Mutating an antibody against a bacterial virulence factor domain

The target is a bacterial virulence factor domain-containing protein: MPQLITIYWRDIPSQVIAKHGRKSAKVRLSARFQEAIDKAAMRAGRQGSDEYLEDWRRAYEDCGPDLEEKANTRAQALETQFSDDELKRYVKAKGLTPEANPNNTLIKSIQKK

The starting antibody Fv, with heavy chain (HC) and light chain (LC) each numbered sequentially: VH: EVQLQQSGPELVKPGASVKVSCKASGYDFTSYITYWVKQSHGKSLEWIGYILSHFGGGSYNQKFKGKATLTVDKSSSTAFMHLNSLTSEDSAVYYCARMDPEMGLDADYWGQGTSVTVSS VL: DIVLTQSPASLAVSLGQRATISCKASQSLNEESGHDRNWYQQKPGQPPKLLIYADDFLDSAIPARFSGSGSGTDFTLNIHPVQEEDAATYYCQQSSKRSSTFGGGTKLEIK

Predicted starting complex, target first:
């Protein structure tokens, strides 16, 4: 079953991978995403090696067979969803979805197709 | 082409220190972790620690705290491992390797190894 | 501390047959616990080479005759059909965000 994988630091995405068996297509998001992750990690006090690595996560979804199309389409959707202003909101929220309940660290996923 | 070029062999006396270098090329050094591994003759691999090139912070296997110090120089894309107070038990081949923090701690590219021999 | 016990320590396999190398962890490994299960090949005088990544798929550079499987405490490397260039020492590894350990190695010889 082909899978579409979005890689996040907390709730900020960094890249998309579509894979099926031994084949994959990878699309890294524009540099502003990594810049936001860096700022969020520093703001959260999570810039130490162990802490930084603990907050990386993968979100999996089933996808259709055209791996390059699926990866590119998802990456473009993420680029559109996360304006520069939206990324600033995520940075201020220490990398978490700004709508996240302070007492609930469950991260609402954009894993749905 | 991803490459990790390590410094040459070291023959040193007990009590000395050694600094092993690992020069990276062919990739964005600041986006990756440099991972360090010890392989003693006739024995398996032991991880020593790793260092995030971007933030400069590192993490160590408890066994190697106080023995190894990891640093990076971003301007030269080079990682360093300093071993102090060497004994014959530190004689080994030492490897650096690259790991993608986003994909997990899997070492996909390795340096050629640096032999450190501590003569008693 | 996760200990990996690798078996056998060595094996000799006829050209074209199946080699099976086992790795047993001292505690259960899975992606939800943050542990990846990896396999490395090392030839004399060379650094280790990553064969199996996360007990999942490999990039196309690794021959399809190499496969990994397993769950919980046990995972295996299978090589079928074995070829002459497969003579090497194989290491299992578990890795997590905080630590990594390696098995003791299995020397594969082609008889």
């Amino acid at each position: 079953m082909p899978q579409l994988i979005t890689i996040y630091w907390r709730d900020i995405p960094s890249q998309v991978i579509a894979k099926h068996g031994r084949k994959s297509a990878k699309v890294r998001l524009s540099a502003r995403f990594q810049e936001a992750i860096d700022k969020a990690a520093m703001r959260a006090g999570r810039q130490g090696s162990d802490e930084y690595l603990e907050d990386w996560r993968r979100a999996y979804e089933d996808c259709g067979p055209d791996l390059e199309e699926k990866a590119n389409t998802r990456a473009q959707a993420l680029e559109t969803q996360f304006s520069d202003d939206e990324l600033k909101r995520y940075v201020k929220a220490k990398g978490l979805t700004p709508e996240a309940n302070p007492n609930n660290t469950l991260i609402k996923s954009i894993q749905k197709k | 082409e991803v490459q990790l070029q390590q410094s040459g062999p070291e023959l040193v006396k007990p009590g000395a220190s050694v600094k092993v270098s690992c020069k990276a090329s062919g990739y964005d050094f600041t986006s990756y972790i440099t991972y360090w591994v010890k392989q003693s003759h006739g024995k398996s691999l032991e991880w020593i620690g790793y260092i995030l090139s971007h933030f400069g912070g590192g993490s160590y296997n408890q066994k190697f705290k106080g023995k190894a110090t990891l640093t990076v120089d971003k301007s030269s894309s080079t990682a360093f491992m300093h071993l102090n107070s060497l004994t014959s038990e530190d004689s080994a081949v030492y490897y650096c390797a690259r790991m993608d923090p986003e994909m997990g701690l899997d070492a996909d590219y390795w340096g050629q190894g640096t032999s450190v021999t501590v003569s008693s | 501390d996760i200990v990996l016990t690798q078996s056998p320590a060595s094996l000799a396999v006829s050209l074209g047959q199946r080699a099976t190398i086992s790795c047993k962890a001292s505690q259960s490994l899975n992606e939800e616990s943050g542990h990846d299960r990896n396999w490395y090949q090392q030839k004399p005088g060379q650094p280790p080479k990553l064969l199996i990544y996360a007990d999942d798929f490999l990039d196309s550079a690794i021959p399809a005759r190499f496969s990994g499987s397993g769950s919980g405490t046990d995972f295996t490397l299978n090589i079928h059909p074995v070829q002459e260039e497969d003579a090497a020492t194989y290491y299992c590894q578990q890795s997590s965000k905080r630590s990594s350990t390696f098995g003791g190695g299995t020397k594969l010889e082609i008889k």

All structures and effects here come from computation, and none from experiment.

The first variant combines G to S at HC position 57, S to M at HC 59, Y to L at LC 53 and D to G at LC 59. Compared with the starting design, it shows essentially no change in predicted affinity. HC S57 hydrogen-bonds to the backbone of target Q47, but hydrogen bonds to target D50 and both LC links to target R58 disappear. Gains and losses may cancel, and the start remains the running best.

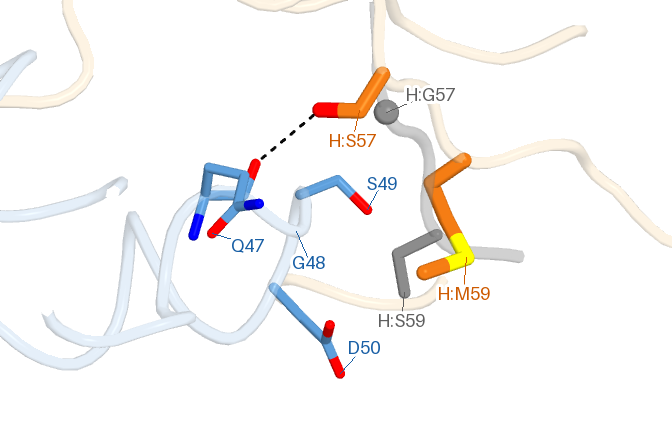
HC G57S and S59M beside target Q47 to D50, with old side chains gray, new ones orange and target residues blue. Each close-up shows one of several predicted models, with close polar atoms joined by dashes; the text goes by what most predictions agree on, which may be fewer bonds.

Should E to G at HC position 102 be adopted, the target is predicted to be held more tightly. The glutamate in this CDR-H3 position hydrogen-bonds to target S14 and Q15 and forms a salt bridge with R28. With glycine there, HC D100 takes over Q15 and R28, and HC P101 packs against target Y52. Removing the side chain probably lets the loop settle better. This becomes the running best.

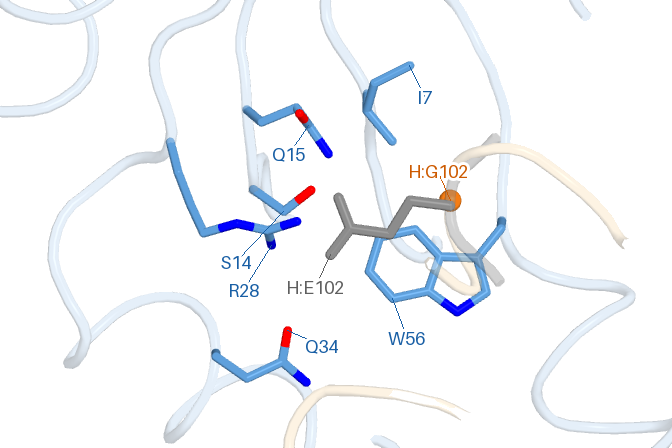
HC E102G near target S14, Q15, R28 and W56.

Think of F to D at HC position 55 as a predicted downgrade to binding. The CDR-H2 phenylalanine lies against target D38, A41, M42, Q47 and Y52, whereas aspartate finds no lasting partner. A short, charged group is presumably ill suited to a largely nonpolar patch beside another acid. The phenylalanine stays.

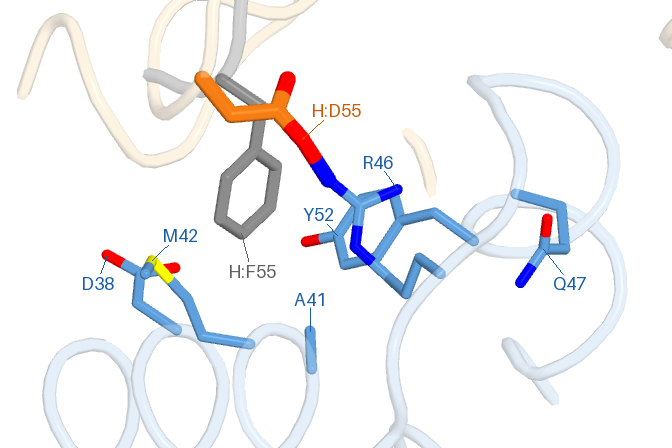
HC F55D with target D38, A41, M42, Q47 and Y52.

P to D at HC position 101 appears, in the model, to impair binding. Proline touches target Y52 and W56, while aspartate keeps only W56. The rigid, nonpolar ring likely both shapes the loop and suits these aromatic neighbors, so it is retained.

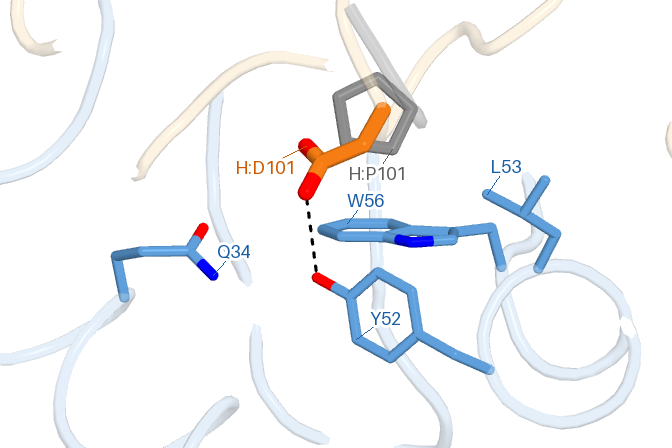
HC P101D beside target Y52 and W56.

The next variant joins H to V at HC position 54, G to L at HC 102, D to N at LC 59 and K to R at LC 97. In terms of predicted binding, it is a step backward and is dropped. LC R97 adds a hydrogen bond to the target backbone, and HC L102 reaches target I7, Q15 and W56. However, HC D100 loses target Q15 and HC P101 loses Y52. Refilling position 102 is a plausible cause, though it is not isolated.

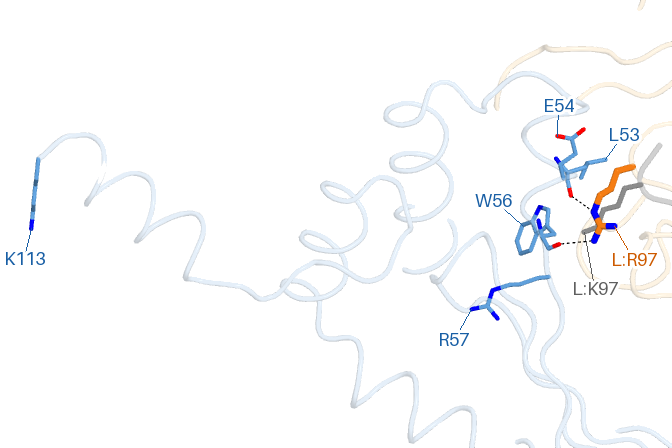
LC K97R near target L53, E54 and W56.

Mutate I to M at HC position 33, H to R at HC 54, G to H at HC 58 and P to I at HC 101, and predicted binding is diminished. HC M33 still meets target L53, and HC R54 gains a salt bridge with target D38. But HC position 58 loses its backbone hydrogen bond to target S49, its neighbors slip off S49 too, and HC I101 misses target Y52. These losses seem to outweigh the new ion pair, and nothing is kept.

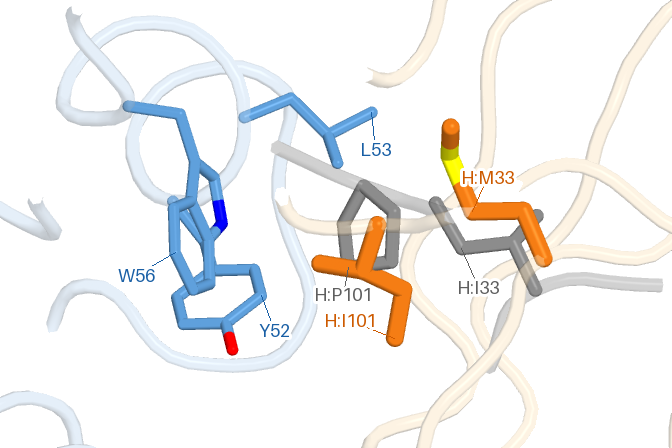
HC P101I and I33M near target Y52, L53 and W56.

Now take H to V at HC position 54, G to S at HC 57, S to G at LC 33 and G to Y at LC 34. Compared with the running best, this binder shows a gain in predicted affinity. HC S57 hydrogen-bonds to the backbone of target Q47 and S49 and rests on G48, while HC S59 adds a backbone bond to S49. HC V54 keeps the contact with target D38, and the LC mutations hardly reach the target. A closer grip on this stretch of target backbone is the likeliest explanation, although credit cannot be divided. All four mutations carry forward.

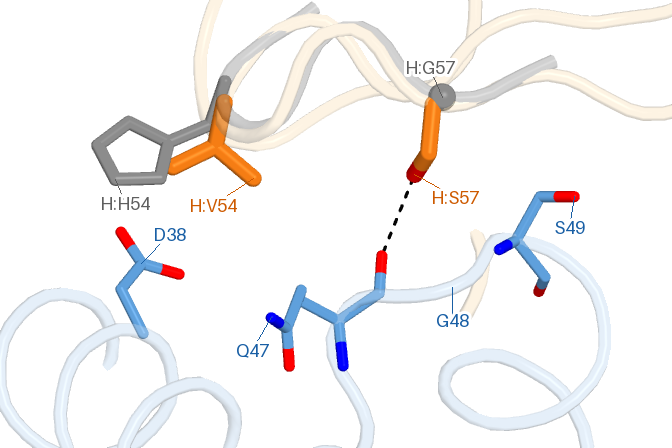
HC G57S and H54V with target D38, Q47, G48 and S49.

Should S to G at HC position 57, S to M at HC 59, G to D at HC 102 and D to T at LC 36 be adopted together, the target is expected to be held far more weakly. The serines' hydrogen bonds to target Q47, S49 and D50 vanish, as does the salt bridge from LC D36 to target R58. HC D102 reaches target I7 and Q15, apparently too little to compensate. The variant is discarded.

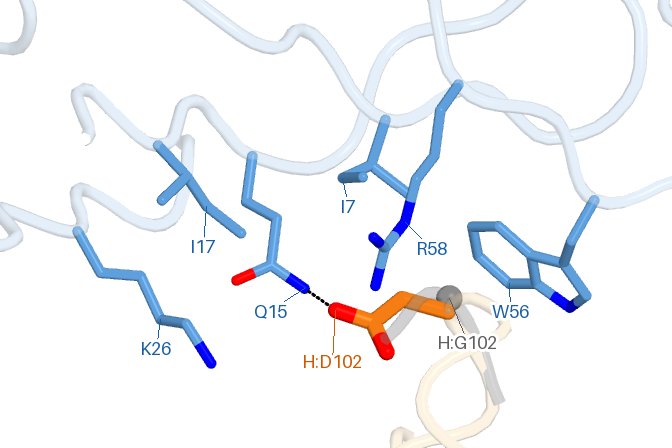
HC G102D near target I7, Q15 and W56.

Think of Y to L at HC position 50, paired with L to V at HC 52, as a predicted upgrade. HC L50 keeps target L53 but gives up S49 and a hydrogen bond to D50, while HC V52 still touches target S49 and Y52. The contacts do not explain the gain, though smaller side chains may let the surfaces sit closer. The pair enters the running best.

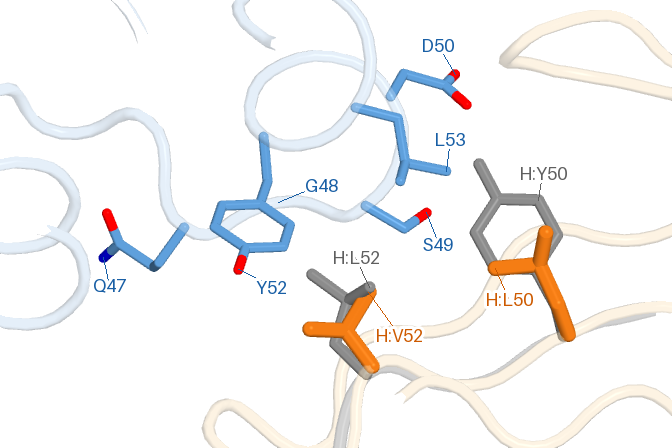
HC Y50L and L52V near target S49, D50, Y52 and L53.

G to K at HC position 102 with L to F at HC 105 appears to impair modelled binding. The lysine touches target I7 and W56 but brings positive charge near R28, and HC D100 again loses target Q15. HC F105, like the leucine, only grazes target L53. Crowding and repulsion at 102 are the likely problems, and both mutations are dropped.

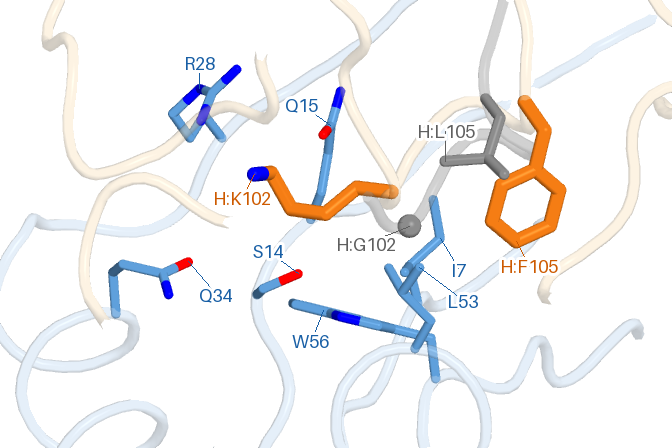
HC G102K and L105F with target I7, R28, L53 and W56.

Consider T to S at HC position 34, S to A at HC 57, G to E at HC 102 and K to R at LC 97. In terms of predicted binding, this is a large step backward and is set aside. HC A57 lacks the hydroxyl that bonded to the target backbone. HC E102 regains target S14, Q15 and R28, while HC D100 loses Q15. HC position 34 has no lasting target contact, and LC R97 repeats the lysine's contacts, so suspicion falls on 57 and 102.

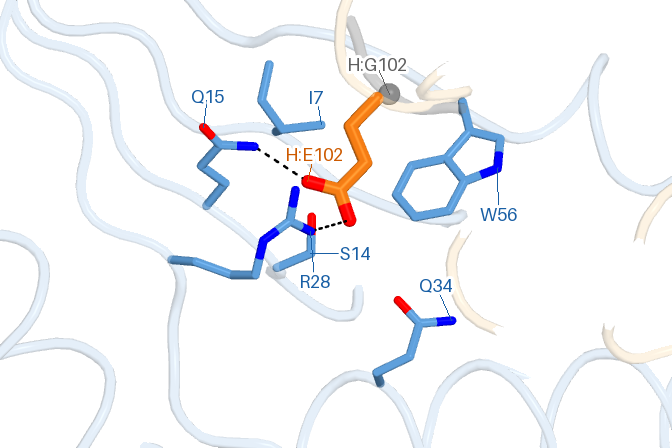
HC G102E near target S14, Q15, R28 and W56.

Mutate L to F at HC position 105 alone, and predicted binding is preserved. The ring packs more fully against target L53 without evident benefit, so leucine stays. This result points to HC K102 as the source of the earlier pair's loss.

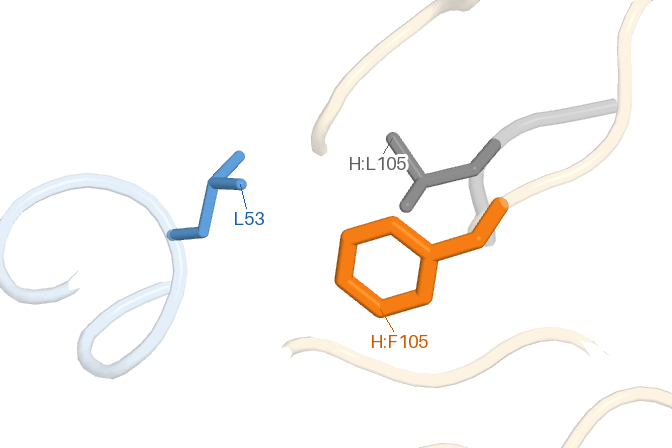
HC L105F beside target L53.

Compared with the running best, the binder carrying S to N at HC position 31 and F to M at LC 57 shows about the same predicted affinity. HC N31 loosens the contact with target Q34, while LC M57 lies against target K19 as phenylalanine does. Neither is adopted.

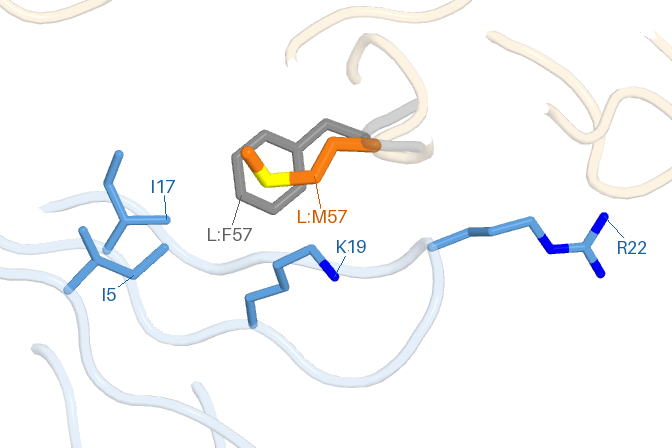
LC F57M near target I17, K19 and R22.

Should F to M at LC position 57 be adopted by itself, the target is predicted to be held about equally tightly. Either nonpolar side chain can presumably cover the hydrocarbon stem of target K19. The running best is unchanged.

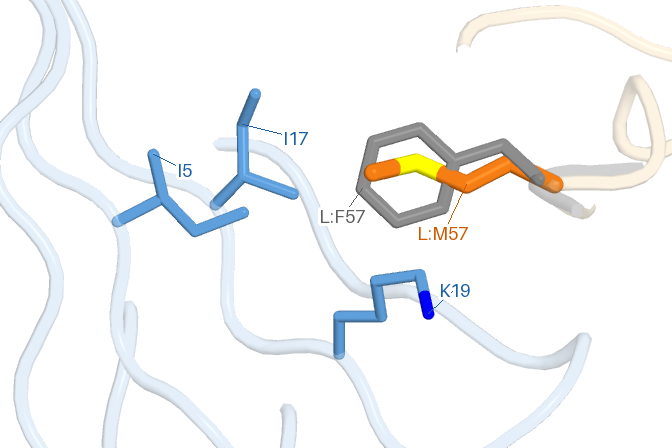
LC F57M with target I5, I17 and K19.

Think of Y to F at HC position 32 as neutral for predicted binding. Removing the hydroxyl trades a hydrogen bond to target R28 for packing against it, which suggests that the bond is dispensable. Tyrosine remains.

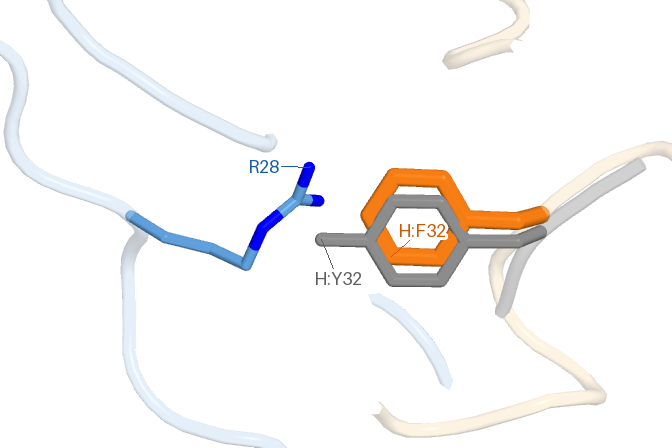
HC Y32F beside target R28.

Together, S to K at HC position 31, G to V at HC 104, Y to N at LC 53 and K to V at LC 97 appear to impair computed binding. HC K31 keeps target Q34, but HC V104 loses a faint contact with target R58 and LC N53 cannot reach target K26. LC V97 still touches target L53 and E54, yet lacks the amine that bonded to the backbone of E54 and W56. The lost hydrogen bonds may be responsible, and the set is rejected.

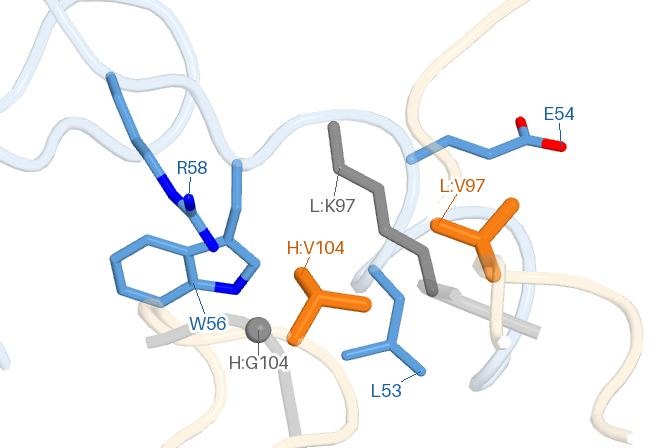
LC K97V and HC G104V near target L53, E54, W56 and R58.

In terms of predicted binding, S to R at HC position 31 is neither a gain nor a loss. Arginine adds a hydrogen bond to target Q34 but approaches the like-charged R28, and the effects may offset each other. Serine stays.

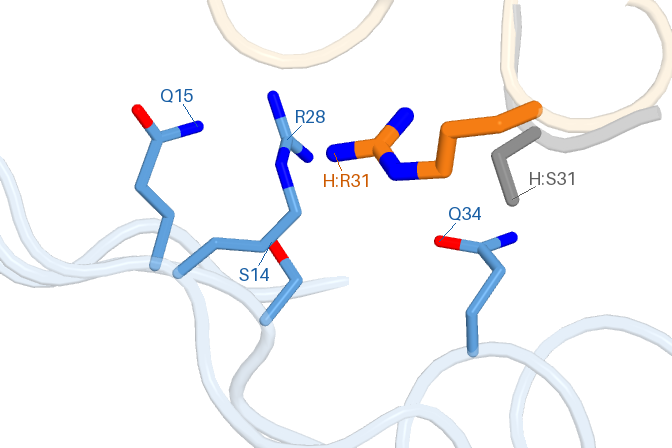
HC S31R near target R28 and Q34.

The best design overall carries HC Y50L, L52V, H54V, G57S and E102G with LC S33G and G34Y, and is predicted to bind far better than the start: VH: EVQLQQSGPELVKPGASVKVSCKASGYDFTSYITYWVKQSHGKSLEWIGLIVSVFGSGSYNQKFKGKATLTVDKSSSTAFMHLNSLTSEDSAVYYCARMDPGMGLDADYWGQGTSVTVSS VL: DIVLTQSPASLAVSLGQRATISCKASQSLNEEGYHDRNWYQQKPGQPPKLLIYADDFLDSAIPARFSGSGSGTDFTLNIHPVQEEDAATYYCQQSSKRSSTFGGGTKLEIK

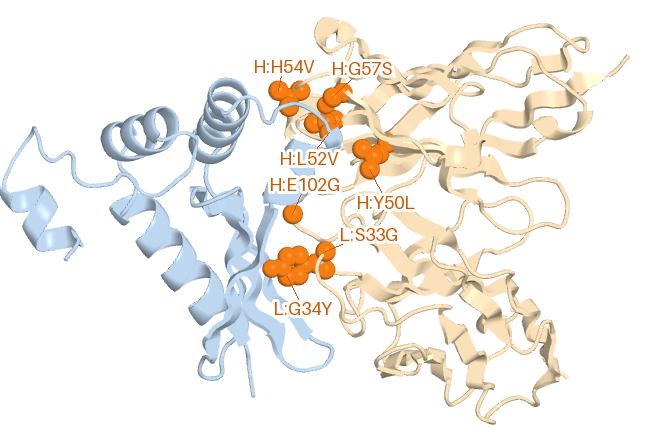
The final complex, with the target pale blue, the binder pale orange and side chains that differ from the start as orange spheres.

For this target, the predictions favor an aromatic ring at HC 55 against target A41, M42 and Y52, and modest nonpolar side chains at HC 50, 52 and 54. Serines at HC 57 and 59, with glycine between them, supply hydrogen bonds to target Q47, S49 and D50. In CDR-H3, the preference is for aspartate at 100 facing target Q15 and R28, proline at 101 against Y52 and W56, and glycine at 102.

On the LC, the favored design keeps acids at 36 and 56 opposite target R58 and K19, and a long, basic hydrogen-bond donor at 97 for the target backbone at E54 and W56, although these roles are not tested singly. HC 31, 32 and 105 and LC 57 tolerate the substitutions tried.

The predictions argue against acids at HC 55 or 101, against losing the hydroxyl at HC 57, and against a side chain at HC 102, even one that makes attractive contacts of its own.